Scientist: The surface this minibinder covers includes a helix and nearby loops of a YCII-related domain-containing protein from leotiomyceta.

The target is: MSASILRSLARPSATPSLGLSTLHQAQRTMATGVVKKEWLAIMPDKPDVLEIRKKVKATHYEGIKPLIASGTLPAGGAIFEKHPVDGEPALFKGSVVVYSAKSIDEVRTIIENDVYATSGVWDLEKAQIIPYVPAVREPLSK

The starting binder, 67 residues long, is: SREEERRQLRRLLRFLEDMLAFQEQMLRQYRARNEKNGTEPSESDRDDEAFYRKLREEYEALKREEQ

The predicted pose of the binder on its target:
């Protein structure tokens, strides 16, 4: 079995690490009306990362707020080995996120900059980014 | 635009509502585990409690903006 790279995800960008000018470029492109598509991203956790995951959780949630507000992250959540049961440990397996972006490269960049990626929670070598067309998505009732 | 700002506010409120519900479930699991085992809350458990309180404060503040 070859040491398969994540097909696009593990490959670093040809440009330097994300900087402010790169983010401004993406925002300007969206303003010009380029059509966004959605991708289903599946990020498995590395082994034994629960304490890291807990430690950086607040940072993760602060980082995704602007994505949620802008509509870049219309859906997402944690995945588990089994549904959590009160009184037992939650057995995290990773994250599943739907991203709305102009290209798969933008999705990779968002994923790679997430604190779950930079702190080593997500196993990016096993992550998948799959073209996705939503058919049903209902807002939560209050 | 004003309409876009309202859409962003609604998305954030929805996220915070879902997050509060999810975080409450996780806190119940930690509390039950600690009670069962007779253990004190860990630093991580206490950080999660503080995180929940901050989320709730943020939600209430944004909810007031919606009104």
């Amino acid at each position: 079995m070859s040491a398969s790279i994540l097909r696009s995800l593990a490959r670093p960008s040809a440009t330097p690490s994300l900087g402010l000018s790169t983010l401004h470029q993406a925002q300007r492109t969206m303003a010009t009306g380029v059509v966004k598509k959605e991708w289903l991203a599946i990020m498995p956790d590395k082994p034994d990362v629960l304490e890291i995951r807990k430690k950086v959780k607040a940072t993760h949630y602060e980082g995704i707020k602007p994505l949620i507000a802008s509509g870049t992250l219309p859906a997402g959540g944690a995945i588990f080995e089994k549904h959590p049961v009160d009184g037992e440990p939650a057995l995290f397996k990773g994250s599943v996120v739907v991203y709305s972006a102009k290209s798969i490269d933008e999705v990779r960049t968002i994923i790679e900059n997430d604190v779950y990626a930079t702190s080593g929670v997500w196993d990016l070598e096993k992550a998948q980014i799959i073209p996705y067309v939503p058919a049903v998505r209902e807002p939560l009732s209050k | 635009s004003r309409e876009e700002e309202r859409r962003q506010l609604r998305r954030l409120l929805r996220f915070l509502e879902d997050m509060l519900a999810f975080q409450e479930q996780m806190l119940r699991q930690y509390r039950a585990r600690n009670e069962k085992n007779g253990t004190e809350p860990s630093e991580s458990d206490r950080d999660d409690e503080a995180f929940y309180r901050k989320l709730r404060e943020e939600y209430e503040a944004l909810k007031r903006e919606e009104q």

How do they meet?

Colleague: The binder's first helix lays L12, F15 and M19 along the target helix from Y61 to A69. Its second adds F51, plus salt bridges from D48 and E58 to target lysines. All structures and effects here are computed predictions of the interface, not measurements.

Scientist: Each step builds on the best design so far. Does binding get worse or better with R14->Q and E58->K?

Colleague: Far worse, the prediction says. Originally R14 touches target P139 and hydrogen-bonds to the L140 backbone, while E58 pairs with target K65. The new lysine might repel K65, but the variant cannot be placed reliably, so its contacts offer no explanation.

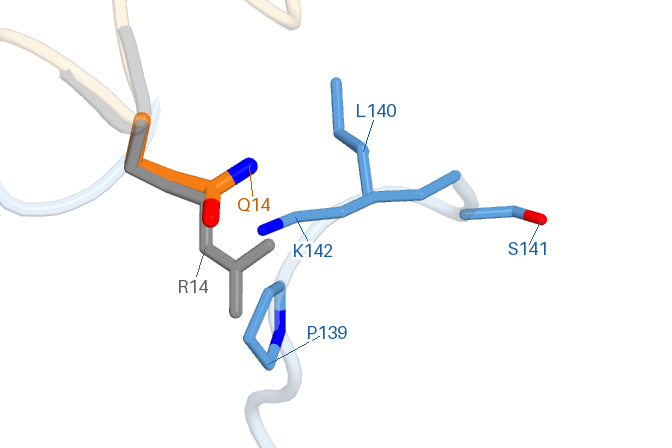
R14->Q is shown near target P139, L140, S141 and K142, with the old side chain gray, the new one orange and target residues blue. Throughout, dashed lines are the polar contacts of just the one model drawn; a bond that most other predictions lack is treated as absent in the text.

Scientist: Is binding preserved with R11->M and F15->L?

Colleague: No, predicted binding is reduced. R11 reaches target I68, A69 and G71, with a hydrogen bond to the A69 backbone, and F15 covers target I64, K65 and I68. Both smaller replacements keep only I68, probably leaving this patch too thinly covered.

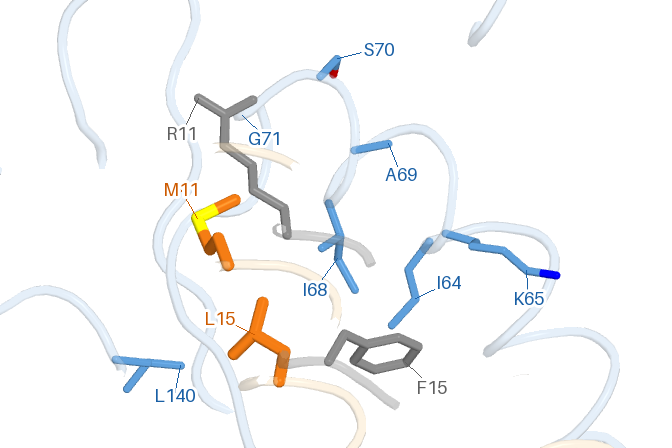
R11->M and F15->L appear beside target I64, K65, I68, A69 and G71.

Scientist: Do Q23->E and L55->I damage the interface?

Colleague: No, they are predicted to benefit binding, and both carry forward. Where Q23 hydrogen-bonds to target K57, the negatively charged E23 forms a salt bridge, also hydrogen-bonding to target Y61. Binder D48 gains a bridge to target K54. Position 55 makes no lasting contact either way, so charge pairing is the likelier cause.

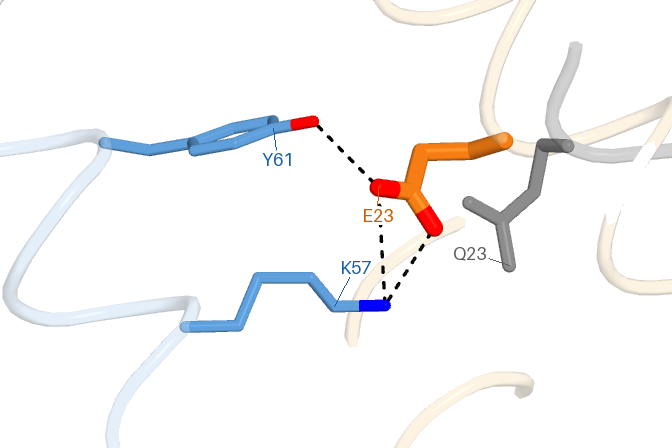
Q23->E is shown with target K57 and Y61.

Scientist: Could E4->L and D18->L boost affinity?

Colleague: No, modelled binding stays about level, and neither is kept. In the first helix, position 4 holds no steady contact before or after, and L18 loses the aspartate's contact with target L140.

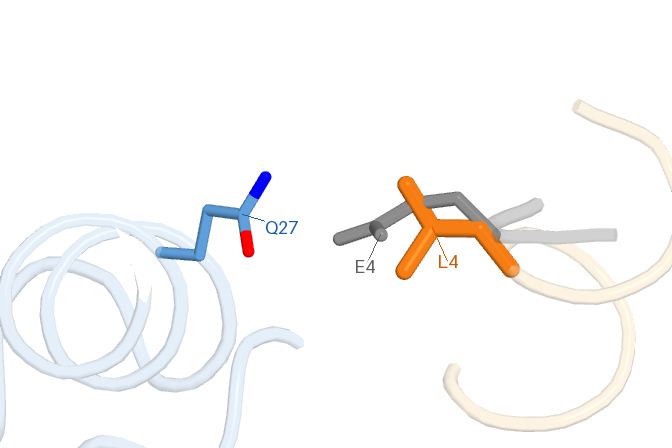
E4->L is shown with target Q27.

Scientist: Is binding worse or better with M26->I and E58->Q?

Colleague: Worse, by the prediction. The shorter, branched isoleucine loses methionine's contact with target P84. Neutral Q58 avoids the like charge of target E62, but only hydrogen-bonds to K65 instead of forming a salt bridge. Either loss could matter.

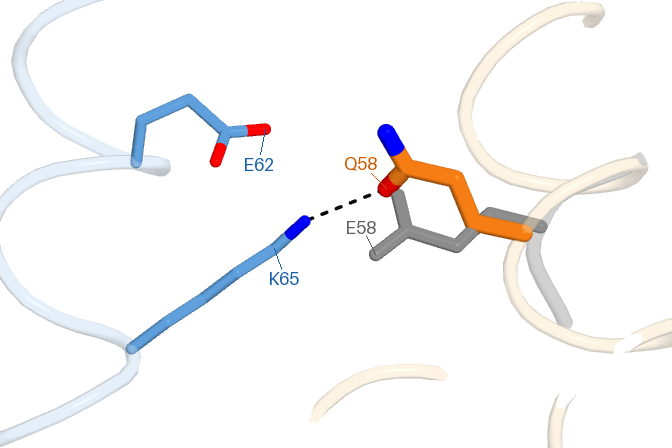
E58->Q appears beside target E62 and K65.

Scientist: Does binding survive E4->Y and F15->W?

Colleague: Yes, it is essentially preserved in the model, though neither is adopted. Y4 only grazes target S70. W15 covers target Y61, I64, K65 and I68 just as phenylalanine does, suggesting this patch accepts either aromatic side chain.

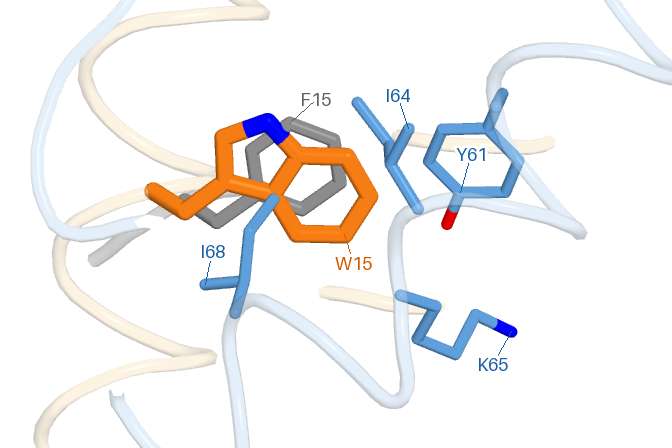
F15->W is shown with target Y61, I64, K65 and I68.

Scientist: Would L12->K and D45->I harm the interface?

Colleague: Yes, predicted binding suffers badly. K12 keeps target A69 but loses leucine's contact with K65, perhaps through charge repulsion. In the second helix, isoleucine cannot make D45's salt bridge to target K54. The binder shifts, and its S44 and D48 also let go of that lysine.

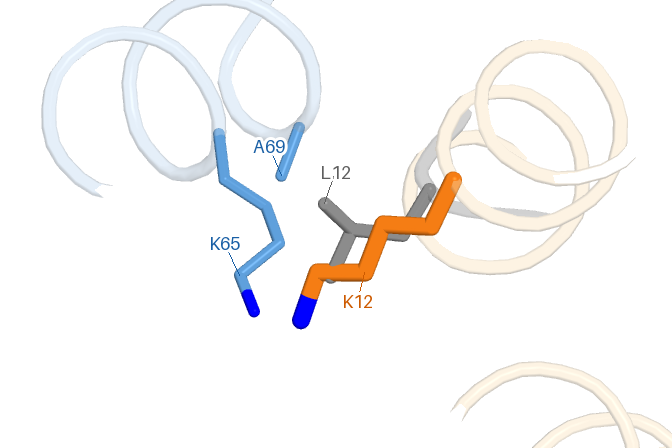
L12->K appears beside target K65 and A69.

Scientist: Could E23->H and D48->I strengthen binding?

Colleague: No, they are expected to reduce it. H23 retains only a hydrogen bond to target K57, and I48 gives up bridges to target K54 and K57. The binder shifts here too, suggesting these lysines need acidic partners.

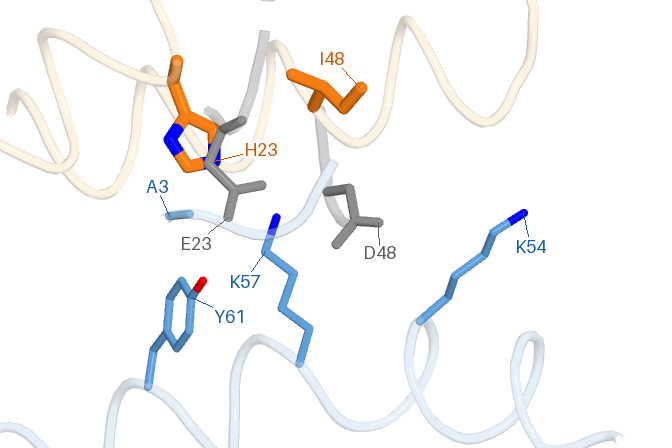
E23->H and D48->I are shown with target K54, K57 and Y61.

Scientist: Which way does binding go with L20->I and R46->L?

Colleague: It is predicted to improve, and both replacements stay. Neither position contacts the target steadily, before or after. Around target Y61, binder L16, I55 and E58 gain interactions while M19 and E23 lose theirs. The effect may be indirect; the contacts do not settle it.

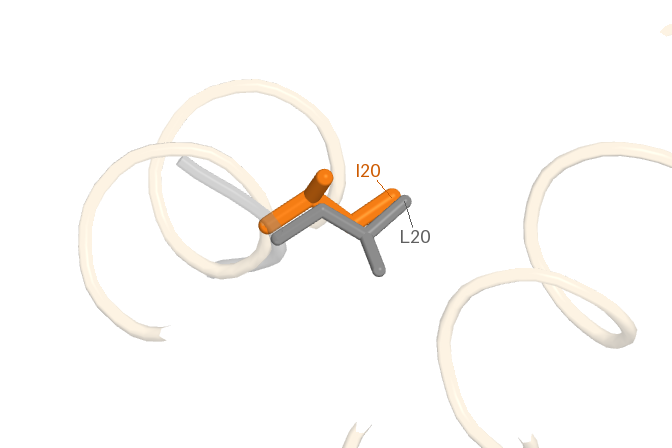
L20->I is shown with no target residue close enough to draw.

Scientist: Is binding maintained with L12->E and F51->W?

Colleague: No, computed binding falls sharply. E12 loses leucine's packing on target K65. Since either charge loses that contact, position 12 seems to need a nonpolar side chain. The bulkier W51 keeps target A58 and Y61 but loses K57, so it may share the blame.

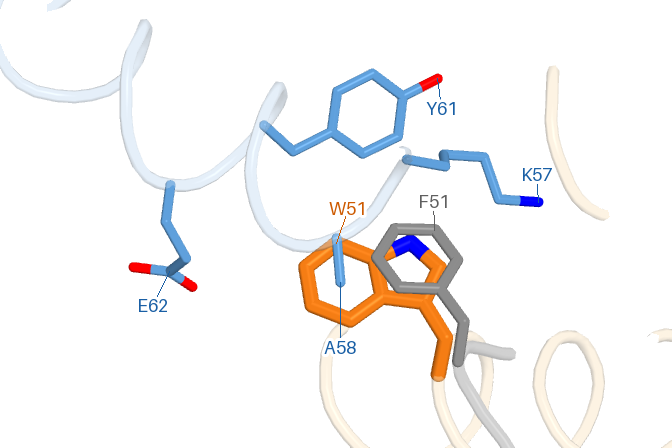
F51->W appears beside target K57, A58, Y61 and E62.

Scientist: Do Q29->V and A32->F hurt the interface?

Colleague: No, predicted binding benefits greatly, making this the best design so far. Late in the first helix, Q29 touches only target V85, whereas valine nestles against P84, V85 and D86 and makes a backbone-to-backbone hydrogen bond with G87. F32 rests on target D86, which alanine only brushes. A closer fit to this loop probably explains the gain.

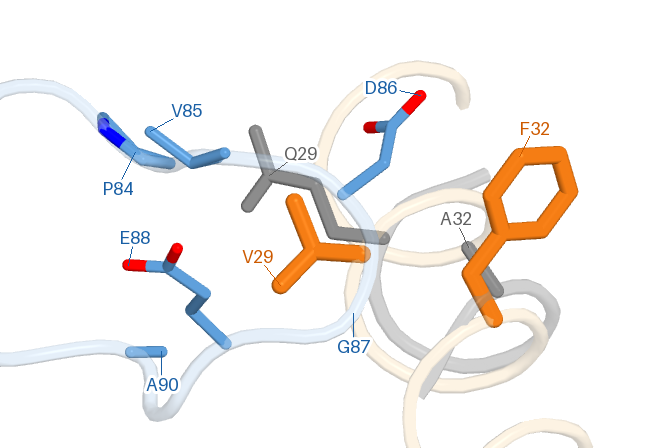
Q29->V and A32->F are shown with target P84, V85, D86 and G87.

Scientist: Might R10->N and K36->Y raise affinity?

Colleague: No, modelled binding drops steeply. The shorter N10 loses arginine's contact with target K142, and Y36 loses lysine's faint touch on target G87. These small changes do not readily explain so large a drop.

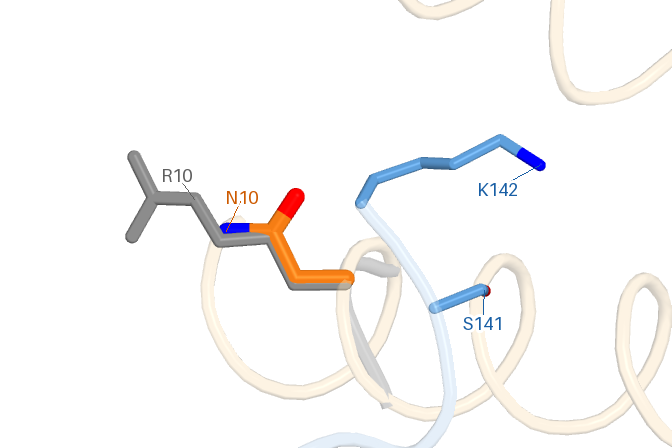
R10->N appears beside target S141 and K142.

Scientist: Do M26->W and F51->V make binding worse or better?

Colleague: Much worse, in the prediction. M26 fits among target F80, P84 and F92. Tryptophan, perhaps too large, keeps F92 but otherwise lies against target L50, K54 and A90. The small V51 reaches target Y61 alone, giving up the ring's contacts with K57 and A58.

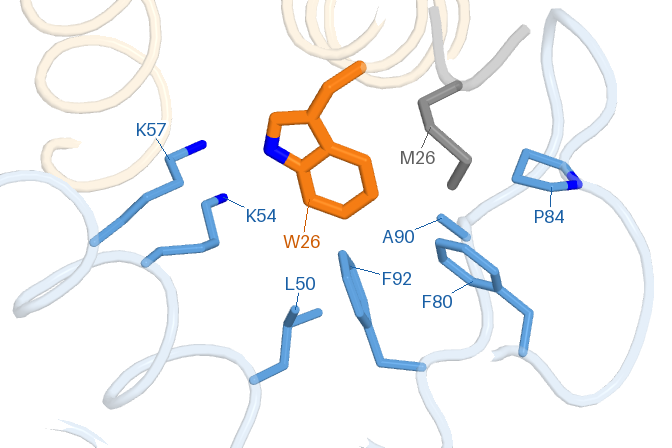
M26->W is shown with target L50, K54, F80, P84, A90 and F92.

Scientist: Is binding preserved with Q25->L and F32->A?

Colleague: Yes, predicted binding is about the same, and the best design so far stands. Position 25 only skims the target loop either way, and A32 still touches target D86. This suggests valine, more than phenylalanine, supplies the earlier gain at the loop.

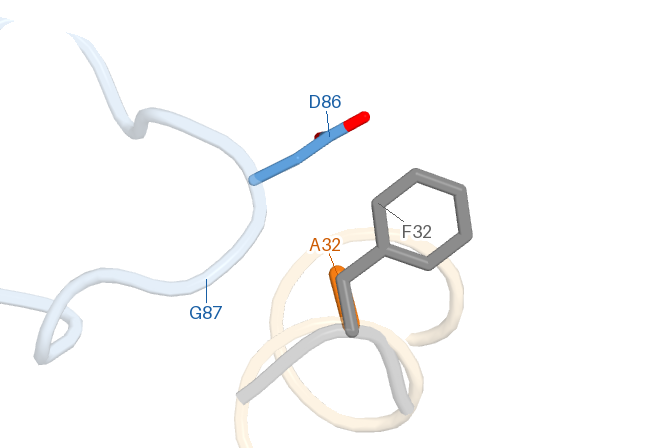
F32->A appears beside target D86 and G87.

Scientist: Would V29->A and Y30->G damage the interface?

Colleague: Yes, binding is expected to suffer severely. Alanine scarcely reaches the loop that valine fits, and glycine loses Y30's packing on target K54 and A90. Binder M26 also loses target F80 and F92. Glycine may additionally loosen the helix.

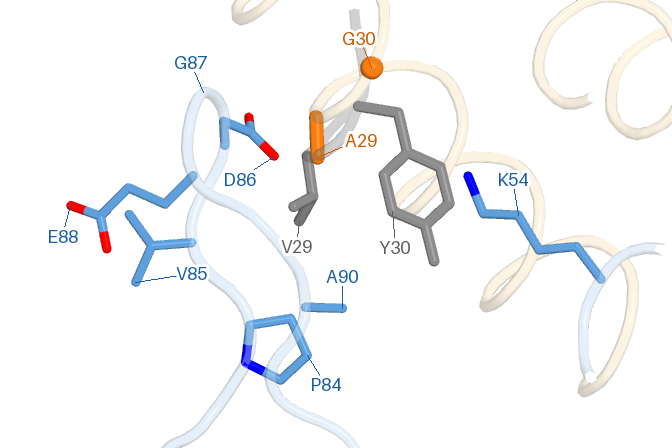
V29->A and Y30->G are shown with target K54, P84 through E88, and A90.

Scientist: Could F51->M and E58->G boost binding?

Colleague: No, computed binding is far weaker. M51 touches the same target residues as phenylalanine, but glycine loses E58's salt bridge to target K65 and its hydrogen bond and packing with Y61. That points toward position 58, though this step does not isolate it.

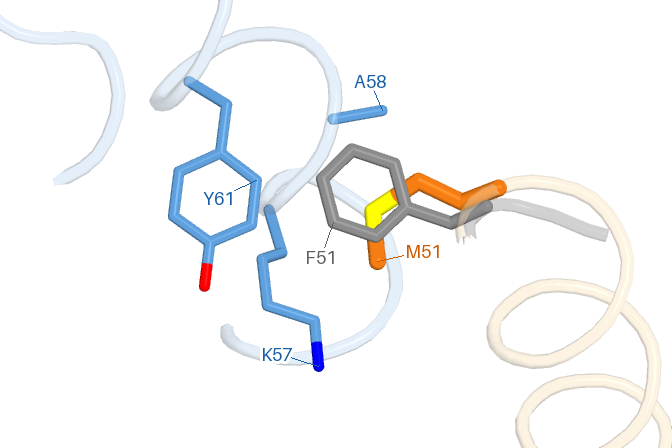
F51->M appears beside target K57, A58 and Y61.

Scientist: Is binding better or worse with Y30->E and F32->A?

Colleague: Worse, as modelled. E30 trades tyrosine's packing on target K54 and A90 for a salt bridge to that lysine, and A32 loses target D86. Since F32->A is tolerated in another pairing, the likelier cause is losing the tyrosine ring.

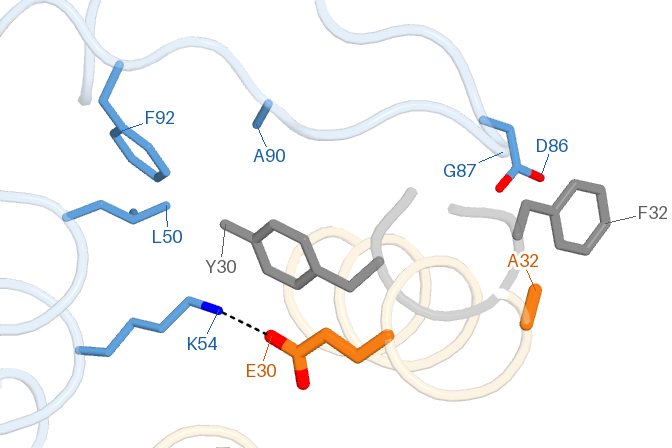
Y30->E and F32->A are shown with target K54, D86, G87 and A90.

Scientist: Does binding hold with R11->V and R28->E?

Colleague: No, it is predicted to fall a long way. Valine keeps target I68 and L140 but loses G71 and A69, including the backbone hydrogen bond that methionine also loses. E28 replaces arginine's salt bridge to target D86 with a glancing contact between like charges. Both plausibly contribute.

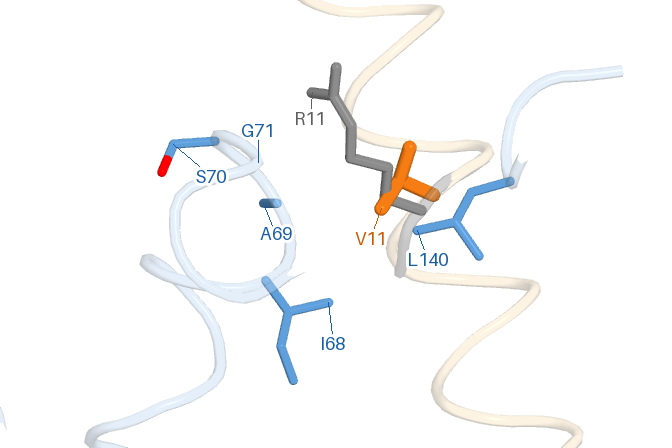
R11->V appears beside target I68, A69, S70, G71 and L140.

Scientist: Which design is best overall?

Colleague: The one carrying L20->I, Q23->E, Q29->V, A32->F, R46->L and L55->I. Its predicted binding is far better than the starting design's, and its interface is modelled with confidence.

Its sequence is: SREEERRQLRRLLRFLEDMIAFEEQMLRVYRFRNEKNGTEPSESDLDDEAFYRKIREEYEALKREEQ

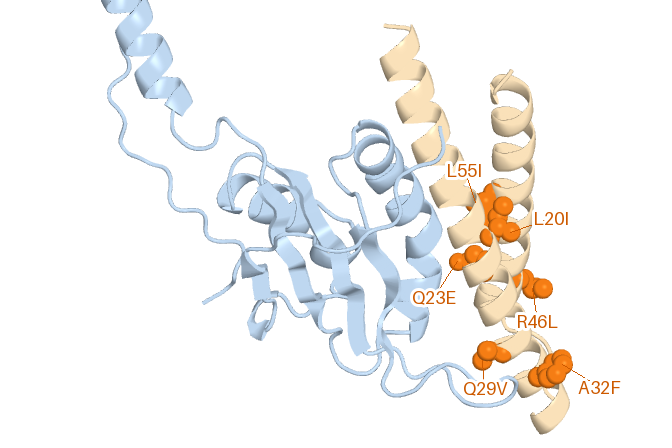
The final complex shows the target in pale blue and the binder in pale orange, with side chains that differ from the start as orange spheres.

Scientist: So what does this target want from a binder?

Colleague: Replacements come in pairs here, so individual roles are inferred. Along the target helix, the predictions favor binder R11 for its reach and hydrogen bond, nonpolar L12, an aromatic at 15 and phenylalanine at 51. They favor acids at binder positions 23, 45, 48 and 58, facing target K54, K57 and K65. Around the target loop, they favor flexible M26, compact V29 and aromatic Y30, with positive R28 opposite target D86.

Binder positions 4, 18, 25 and 32 look more tolerant. The predictions argue against removing those acids, putting a charge at 12, crowding position 26 or shrinking the side chains at 29 and 30.